A lone histidine stands on a helix of the ferrous iron transport protein A (FeoA), among leucines, a methionine and several charged residues. That helix and the β-strands beside it made up the site for the series of nanobody variants compared here. Each binder–target complex was a model, so the structures and binding outcomes alike were computed rather than measured.

Target sequence: MIKKLSELKSGEQGTLSSYGTGGDLELKRHLLGMGFIKGADIEVEKVAPLGDPMQIKVKGYSVCLRKEEARNIDVEV

Starting nanobody: QVQLQESGGGLVQPGSSLRLSCAASGFTFSSYSMAWVRQAPGKGPEWVSSIYYTGSATWYATSVKGRFSISRDNPSKTLYLQMNSLRPEDSAVYYCARIRPGGGPNDYDYRGQGTQVTVSS

Modelled complex:
């Protein structure tokens, strides 16, 4: 099942599937460079009370993304 | 000429908070992703946190997750690091670093002179 990263709730896990056609290309390069790549295991650690931003654990680090960026990322659940 | 000037360090007790600032000049600050890197005596540089040039994404090392918060104010050309629940192992010189365009998150082309943070009883 494929969902947008922005649709996942705290505690949900998945595998990064792909990046959407929209969004910020330079941000995608940074994420890719830090191992936020296809096949990477991810976990949503928390979502701020207003639903933005999201804190996501990948490998040995955490990344906080705005919802608008997270909706451009496909995750296999 | 690119200049990065860190401030806000000091000597504090464990559990304290500090807020570091980095004043940037000589370049279009709002076009560059930025990082905080720290270095303790006798150790190599350790990446702490990075922030995307728009502020829409931030990254944290596991060792500081939940305690440190990176932010930026593009109009004032200032990068910040809010450090909470400080521990003795956070003691280091903290450097503000500019990430090279198109480079990876550890590809810094400039850093400041640093500000000393010492956490000791």
């Amino acid at each position: 099942m494929i969902k947008k990263l922005s649709e996942l709730k705290s505690g949900e896990q998945g595998t990064l599937s792909s990046y959407g056609t929209g969004g910020d290309l330079e941000l995608k390069r940074h994420l890719l460079g830090m191992g936020f790549i296809k096949g990477a295991d991810i976990e949503v650690e928390k979502v701020a009370p207003l639903g933005d931003p999201m804190q996501i654990k990948v490998k040995g680090y955490s990344v906080c993304l705005r919802k608008e960026e997270a909706r451009n990322i496909d995750v296999e659940v | 000429q690119v200049q990065l000037q860190e401030s806000g360090g000091g000597l504090v007790q464990p559990g304290s908070s500090l807020r570091l600032s980095c004043a940037a000049s000589g370049f279009t600050f709002s076009s560059y992703s930025m990082a905080w890197v720290r270095q303790a005596p006798g150790k190599g540089p350790e990446w702490v946190s990075s922030i995307y040039y728009t502020g829409s994404a931030t990254w944290y090392a596991t060792s500081v997750k939940g305690r440190f918060s990176i932010s930026r104010d593009n109009p004032s050309k200032t990068l910040y690091l809010q450090m909470n629940s400080l521990r003795p192992e956070d003691s280091a010189v903290y450097y503000c670093a500019r990430i090279r365009p198109g480079g990876g998150p550890n590809d810094y082309d400039y850093r400041g002179q640093g500000t000393q943070v010492t956490v000791s009883s």

Residues are numbered sequentially along each chain, not by an antibody scheme. Each candidate was built on the running best and compared with it. At the outset this was the starting nanobody, which could not be placed on FeoA with confidence.

## Candidate 1: Y52K

Y52K, in the binder's CDR2, was predicted to disfavor binding to the target. It exchanged a broad aromatic ring for a flexible, positively charged chain. Neither version had a reliable placement on FeoA, so no particular contact could explain the decline. The starting nanobody remained the running best.

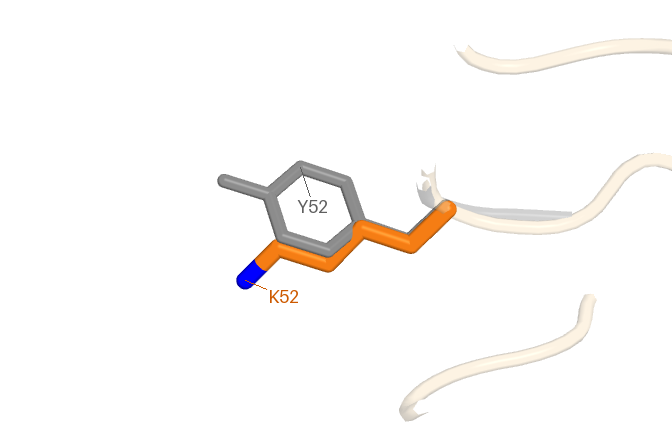
Y52K with the old binder laid onto the new pose, the old side chain gray and the new one orange; target residues, blue in close-ups, are too distant to be drawn here. Here and below, any dashes link polar atoms that lie close in one sampled model; the text counts only contacts that most of the models share.

## Candidate 2: Y52D

The Y52D variant was assessed next, and its predicted binding was weaker than that of the running best. Its position on the target was also uncertain. Since both a positive and a negative replacement had fared worse, loss of the tyrosine was a likelier cause than the sign of the charge. The binder kept Y52.

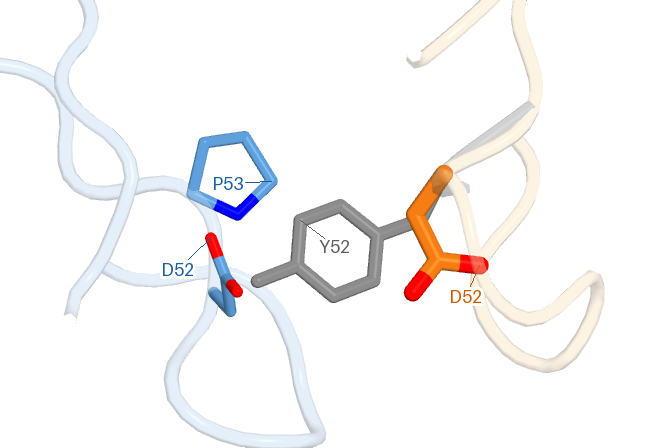
The binder's Y52D with the target's D52 and P53, the old binder laid onto the new pose.

## Candidate 3: S56A

Upon S56A in CDR2, the complex was predicted to form more readily. Where the serine version had lacked a dependable pose, A56 made a backbone-to-backbone hydrogen bond with the target's R66, in the loop just past a strand.

A side chain takes no direct part in such a bond, so the benefit was probably indirect. Alanine lacks serine's hydroxyl, which is costly to bury without a partner, and it may have let this turn settle against the target. S56A was carried forward.

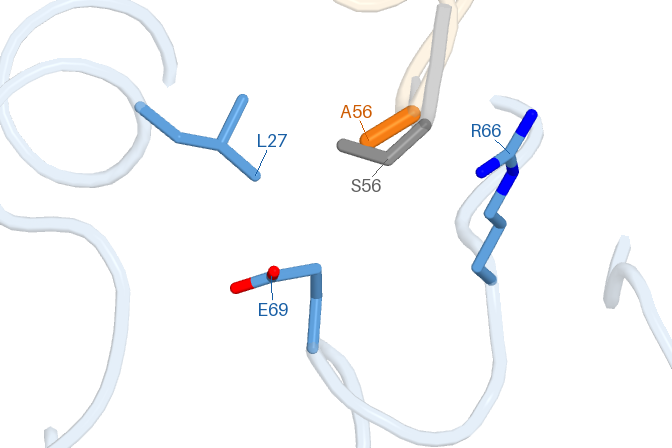
S56A with the target's L27, R66 and E69.

## Candidate 4: G102Y

With G102Y in CDR3, the modelled association with the target seemed to deteriorate. G102 had only grazed the target's E26, and with tyrosine there the binder could no longer be placed reliably. Glycine takes little room and allows backbone angles that other residues resist, so either bulk or lost flexibility could have been responsible. The mutation was dropped.

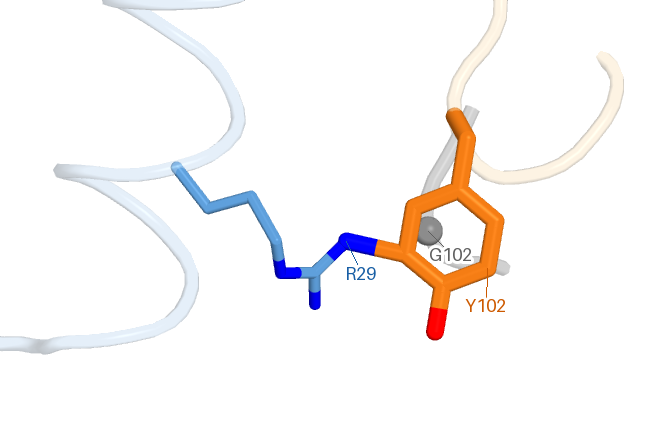
G102Y with the target's R29.

## Candidate 5: P105M

For the P105M variant, predicted affinity stayed about level with the running best. Proline at this CDR3 position had rested against M34 on the target's helix, and methionine did the same. One nonpolar side chain apparently stood in for another, and the extra length reached no new partner. The running best retained P105.

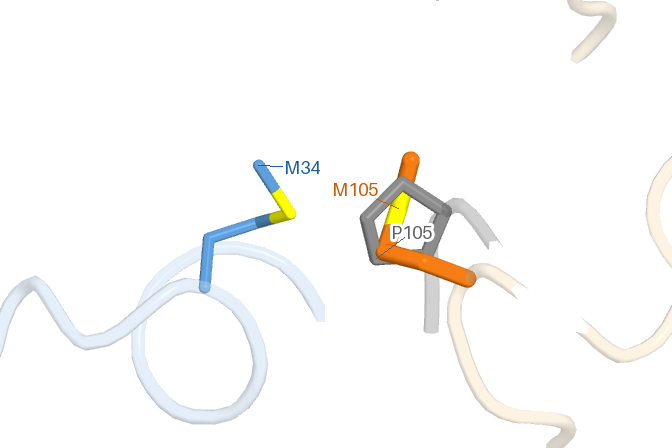
P105M with the target's M34.

## Candidate 6: A57D

A57D, within CDR2, strongly disfavored binding in the prediction. A57 had been in light contact with the target's L27, C64 and L65, whereas the aspartate variant had no trustworthy pose.

Those target residues are largely nonpolar. A carboxylate pushed among them would have to shed water with little compensation, and it might also crowd the space. A faint contact therefore did not mean that the position was free to vary. A57 stayed.

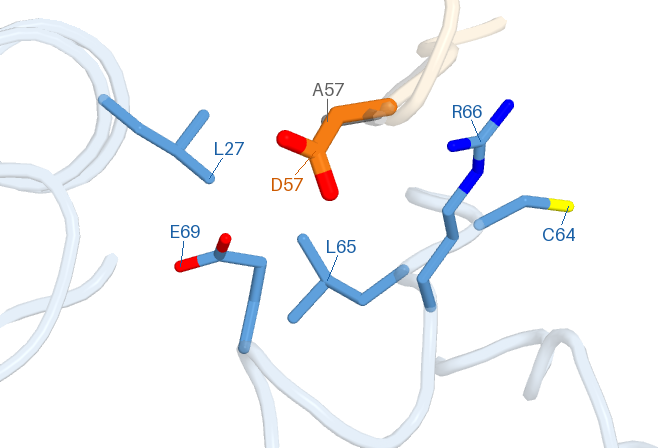
A57D with the target's L27, C64, L65, R66 and E69, the variant laid onto the earlier design's pose.

## Candidate 7: A56P

The A56P variant's computed binding was far weaker than that of the running best. A56 had been hydrogen bonded through its backbone to the target's R66, and with proline the binder's placement became uncertain. Proline has no amide hydrogen to donate, and its ring restricts the main chain, either of which could have upset the pairing. A56 was kept.

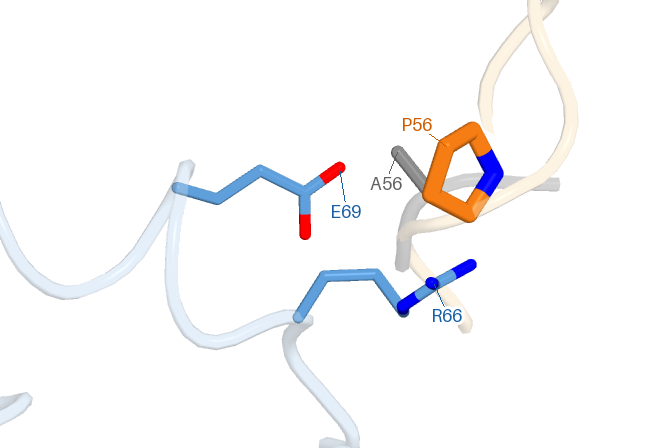
A56P with the target's R66 and E69.

## Candidate 8: G55D

Upon G55D in CDR2, the complex was expected to form much more readily. The local contacts did little to explain this, since aspartate, like glycine before it, only brushed the target's R66. Elsewhere, the binder's K65 no longer lay close to the like-charged K57 of the target.

A negative charge in the neighborhood of an arginine can attract it without a tight contact, and relief of the lysine repulsion may have helped too. G55D joined S56A in the running best.

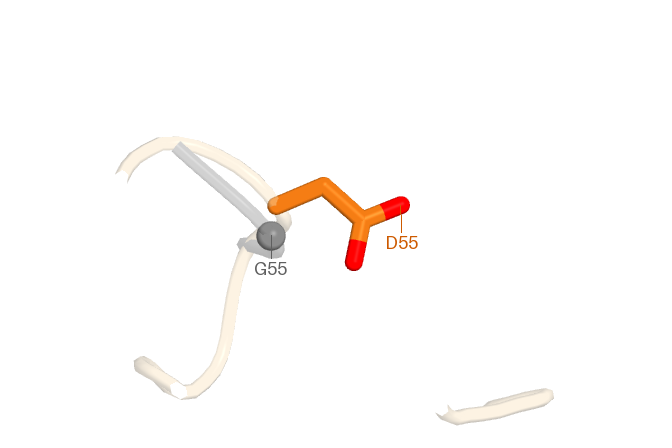
G55D, with no target residue near enough to be drawn.

## Candidate 9: Y53K and P105V

With Y53K in CDR2 and P105V in CDR3, the predicted association seemed to improve greatly. Y53 had made only glancing contact with the target's acidic D24 and E26, whereas K53 lay against E26 and formed a salt bridge with it. V105 kept proline's contact with the target's M34 and also reached H30, the helix's histidine. In addition, the binder's T62 gained a backbone hydrogen bond with the target's G60, and its N106 settled against M34.

Lysine plausibly suited the acidic start of the helix, while compact, branched valine suited the surface farther along. Because the mutations arrived together, neither could take the credit alone. Both were carried forward.

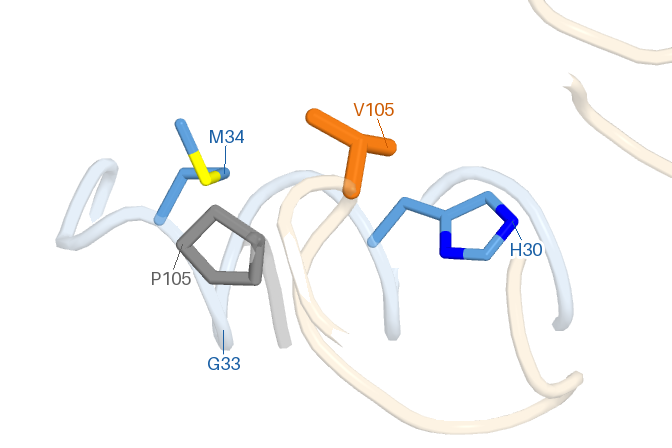
P105V with the target's H30, G33 and M34.

## Candidate 10: T58L and W59L

For the variant with T58L and W59L, both in CDR2, predicted affinity fell sharply relative to the running best. L58 preserved threonine's backbone hydrogen bond with the target's C64 and added packing against that residue. W59 had spanned the target's helix and strand, touching L27, H30, L31, Y61 and V63. L59 kept Y61 and V63 and picked up M34, but gave up L27, H30 and L31.

The target's H30 also lost its hydrogen bonds with the binder's S33 and G103 and its contact with V105. Leucine was probably too small to fill the space of the tryptophan ring, although a cost from T58L could not be excluded. Neither mutation was kept.

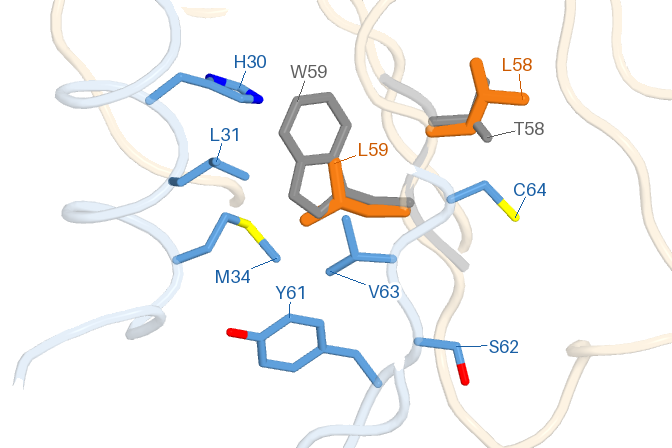
W59L and T58L with the target's H30, L31, M34, Y61, S62, V63 and C64.

## Candidate 11: D55W

D55W in the binder's CDR2 was computed to disfavor binding. In the running best as it now stood, D55 formed a salt bridge with the target's R66, whereas tryptophan merely skimmed that arginine. An aromatic ring can stack on arginine, but here the added surface apparently did not make up for the missing charge. D55 remained.

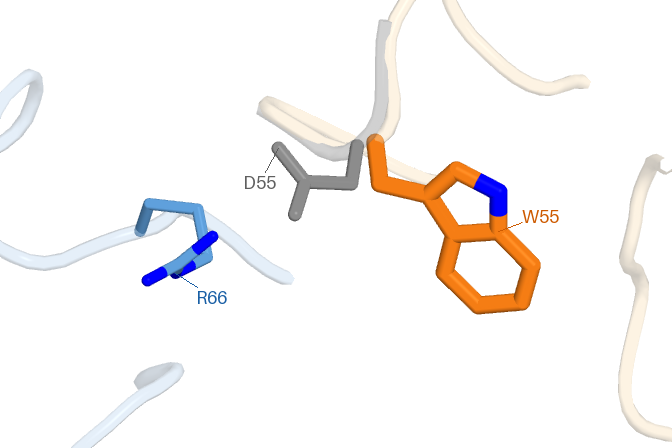
D55W with the target's R66.

## Candidate 12: D55G and N106E

The variant combining D55G with N106E had far weaker predicted binding than the running best. Returning to glycine reduced the salt bridge with the target's R66 to a marginal touch. In CDR3, N106 had leaned on the target's M34, but E106 found no lasting partner. The binder's W59 gained contact with M34, while its T62 lost the backbone bond to the target's G60.

The decline agreed with the earlier advantage of aspartate over glycine at position 55. A charge beside a nonpolar methionine may have added to the cost, but the two effects were not separated. Both mutations were discarded.

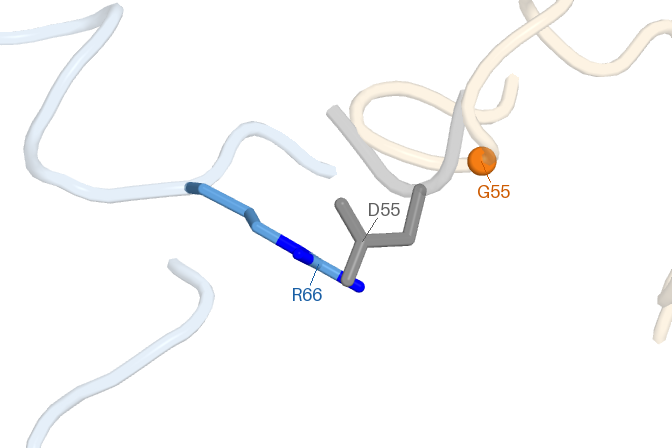
D55G with the target's R66.

## Candidate 13: G102E and G104S

Upon G102E and G104S in CDR3, the complex was predicted to form about as readily as before. G102 had lightly touched the target's R29 and H30, and E102 grazed only R29, without a salt bridge. G104 had hovered by the target's H30, G33 and M34, and S104 sat more firmly against G33 and M34. Meanwhile, the binder's N106 lost its own contact with M34.

The loop seemed to have traded one contact for another, though opposing effects of the two mutations could also have cancelled. The running best was unchanged.

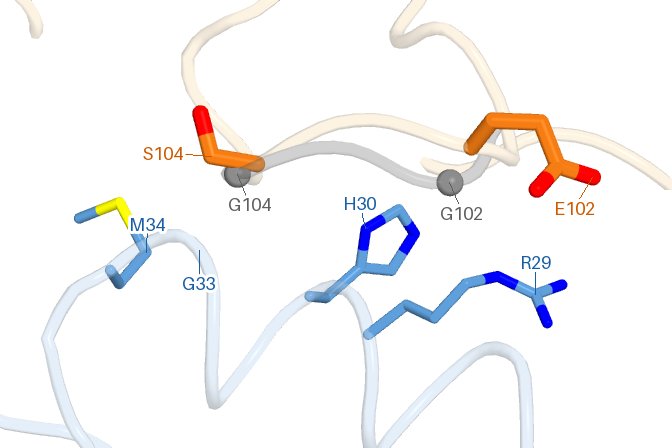
G104S and G102E with the target's R29, H30, G33 and M34.

## Candidate 14: K53G

With K53G, the modelled association seemed to deteriorate severely. Glycine removed the side chain that had lain against the target's E26 and paired with its charge, and no reliable pose remained. This suggested that the lysine mattered in its own right, although glycine may also have loosened CDR2. K53 was retained.

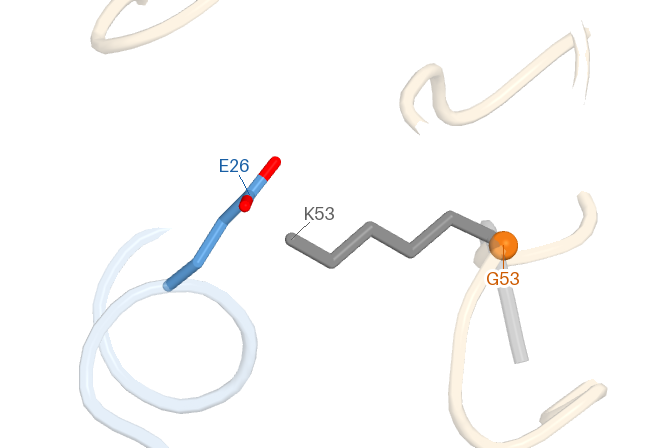
K53G with the target's E26, the variant laid onto the earlier design's pose.

## Candidate 15: T58P

For the T58P variant, expected affinity fell far below that of the running best. The backbone of T58 had been hydrogen bonded to that of C64 in the target's strand, and the proline variant could not be placed with confidence. Leucine had preserved this bond, but proline fits poorly into paired strands and probably disrupted the local backbone. T58 stayed.

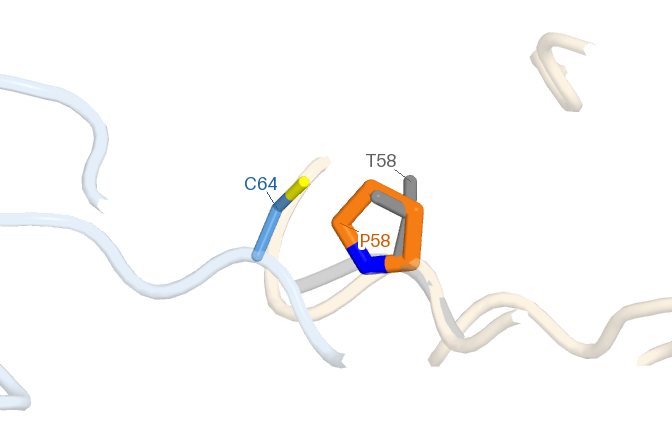
T58P with the target's C64.

## Candidate 16: Y52S

Y52S in CDR2 was predicted to disfavor binding heavily. In the running best, Y52 nestled against the target's D24, E26, L27 and H30, with hydrogen bonds to D24 and the backbone of L27. Serine made no persistent contact. The binder also lost the bond from its T62 to the target's G60 and the contact of its N106 with M34.

Serine has a hydroxyl too, but it lacks the ring that supplies tyrosine's reach and packing surface. Together with the lysine and aspartate variants, this pointed to a need for the large aromatic side chain. Y52 was kept.

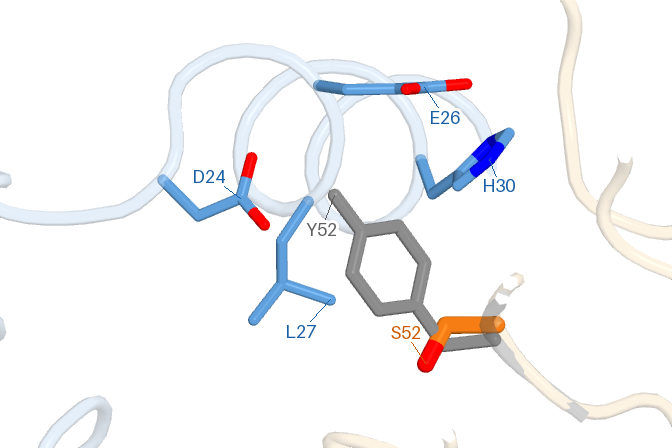
Y52S with the target's D24, E26, L27 and H30.

## The best design and what FeoA favored

The overall best was candidate 9, which carried Y53K, G55D, S56A and P105V. Its predicted binding was far better than that of the starting nanobody, and its interface was modelled with confidence.

Final sequence: QVQLQESGGGLVQPGSSLRLSCAASGFTFSSYSMAWVRQAPGKGPEWVSSIYKTDAATWYATSVKGRFSISRDNPSKTLYLQMNSLRPEDSAVYYCARIRPGGGVNDYDYRGQGTQVTVSS

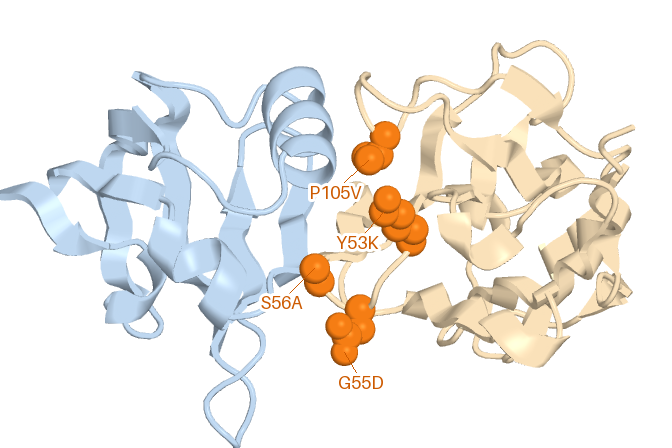
The whole final complex, with the target pale blue, the binder pale orange and the side chains that differ from the start as orange spheres.

The predictions favored a binder that ran its backbone along FeoA's strand and the adjoining loops. The binder's A56, T58, Y60 and T62 paired with the target's R66, C64, S62 and G60, respectively. Small alanines suited positions 56 and 57 in this stretch.

Against the helix, the models favored large aromatic side chains, with the binder's Y52 at the helix's start and its W59 between helix and strand. The target's H30 was further enclosed by the binder's S33, G103 and V105, and the target's M34 was covered by W47, V105 and N106. Around this core, opposite charges met: the binder's K53, D55 and K65 formed salt bridges with the target's E26, R66 and E45, respectively.

The predictions weighed against proline at binder positions 56 or 58, aspartate at 57, tyrosine at 102, small or charged replacements for Y52, leucines at 58 and 59 together, and removal of the charge at 53 or 55. They favored an unbroken backbone pairing, aromatic rings at 52 and 59, a nonpolar side chain at 105, a positive charge at 53 and a negative one at 55.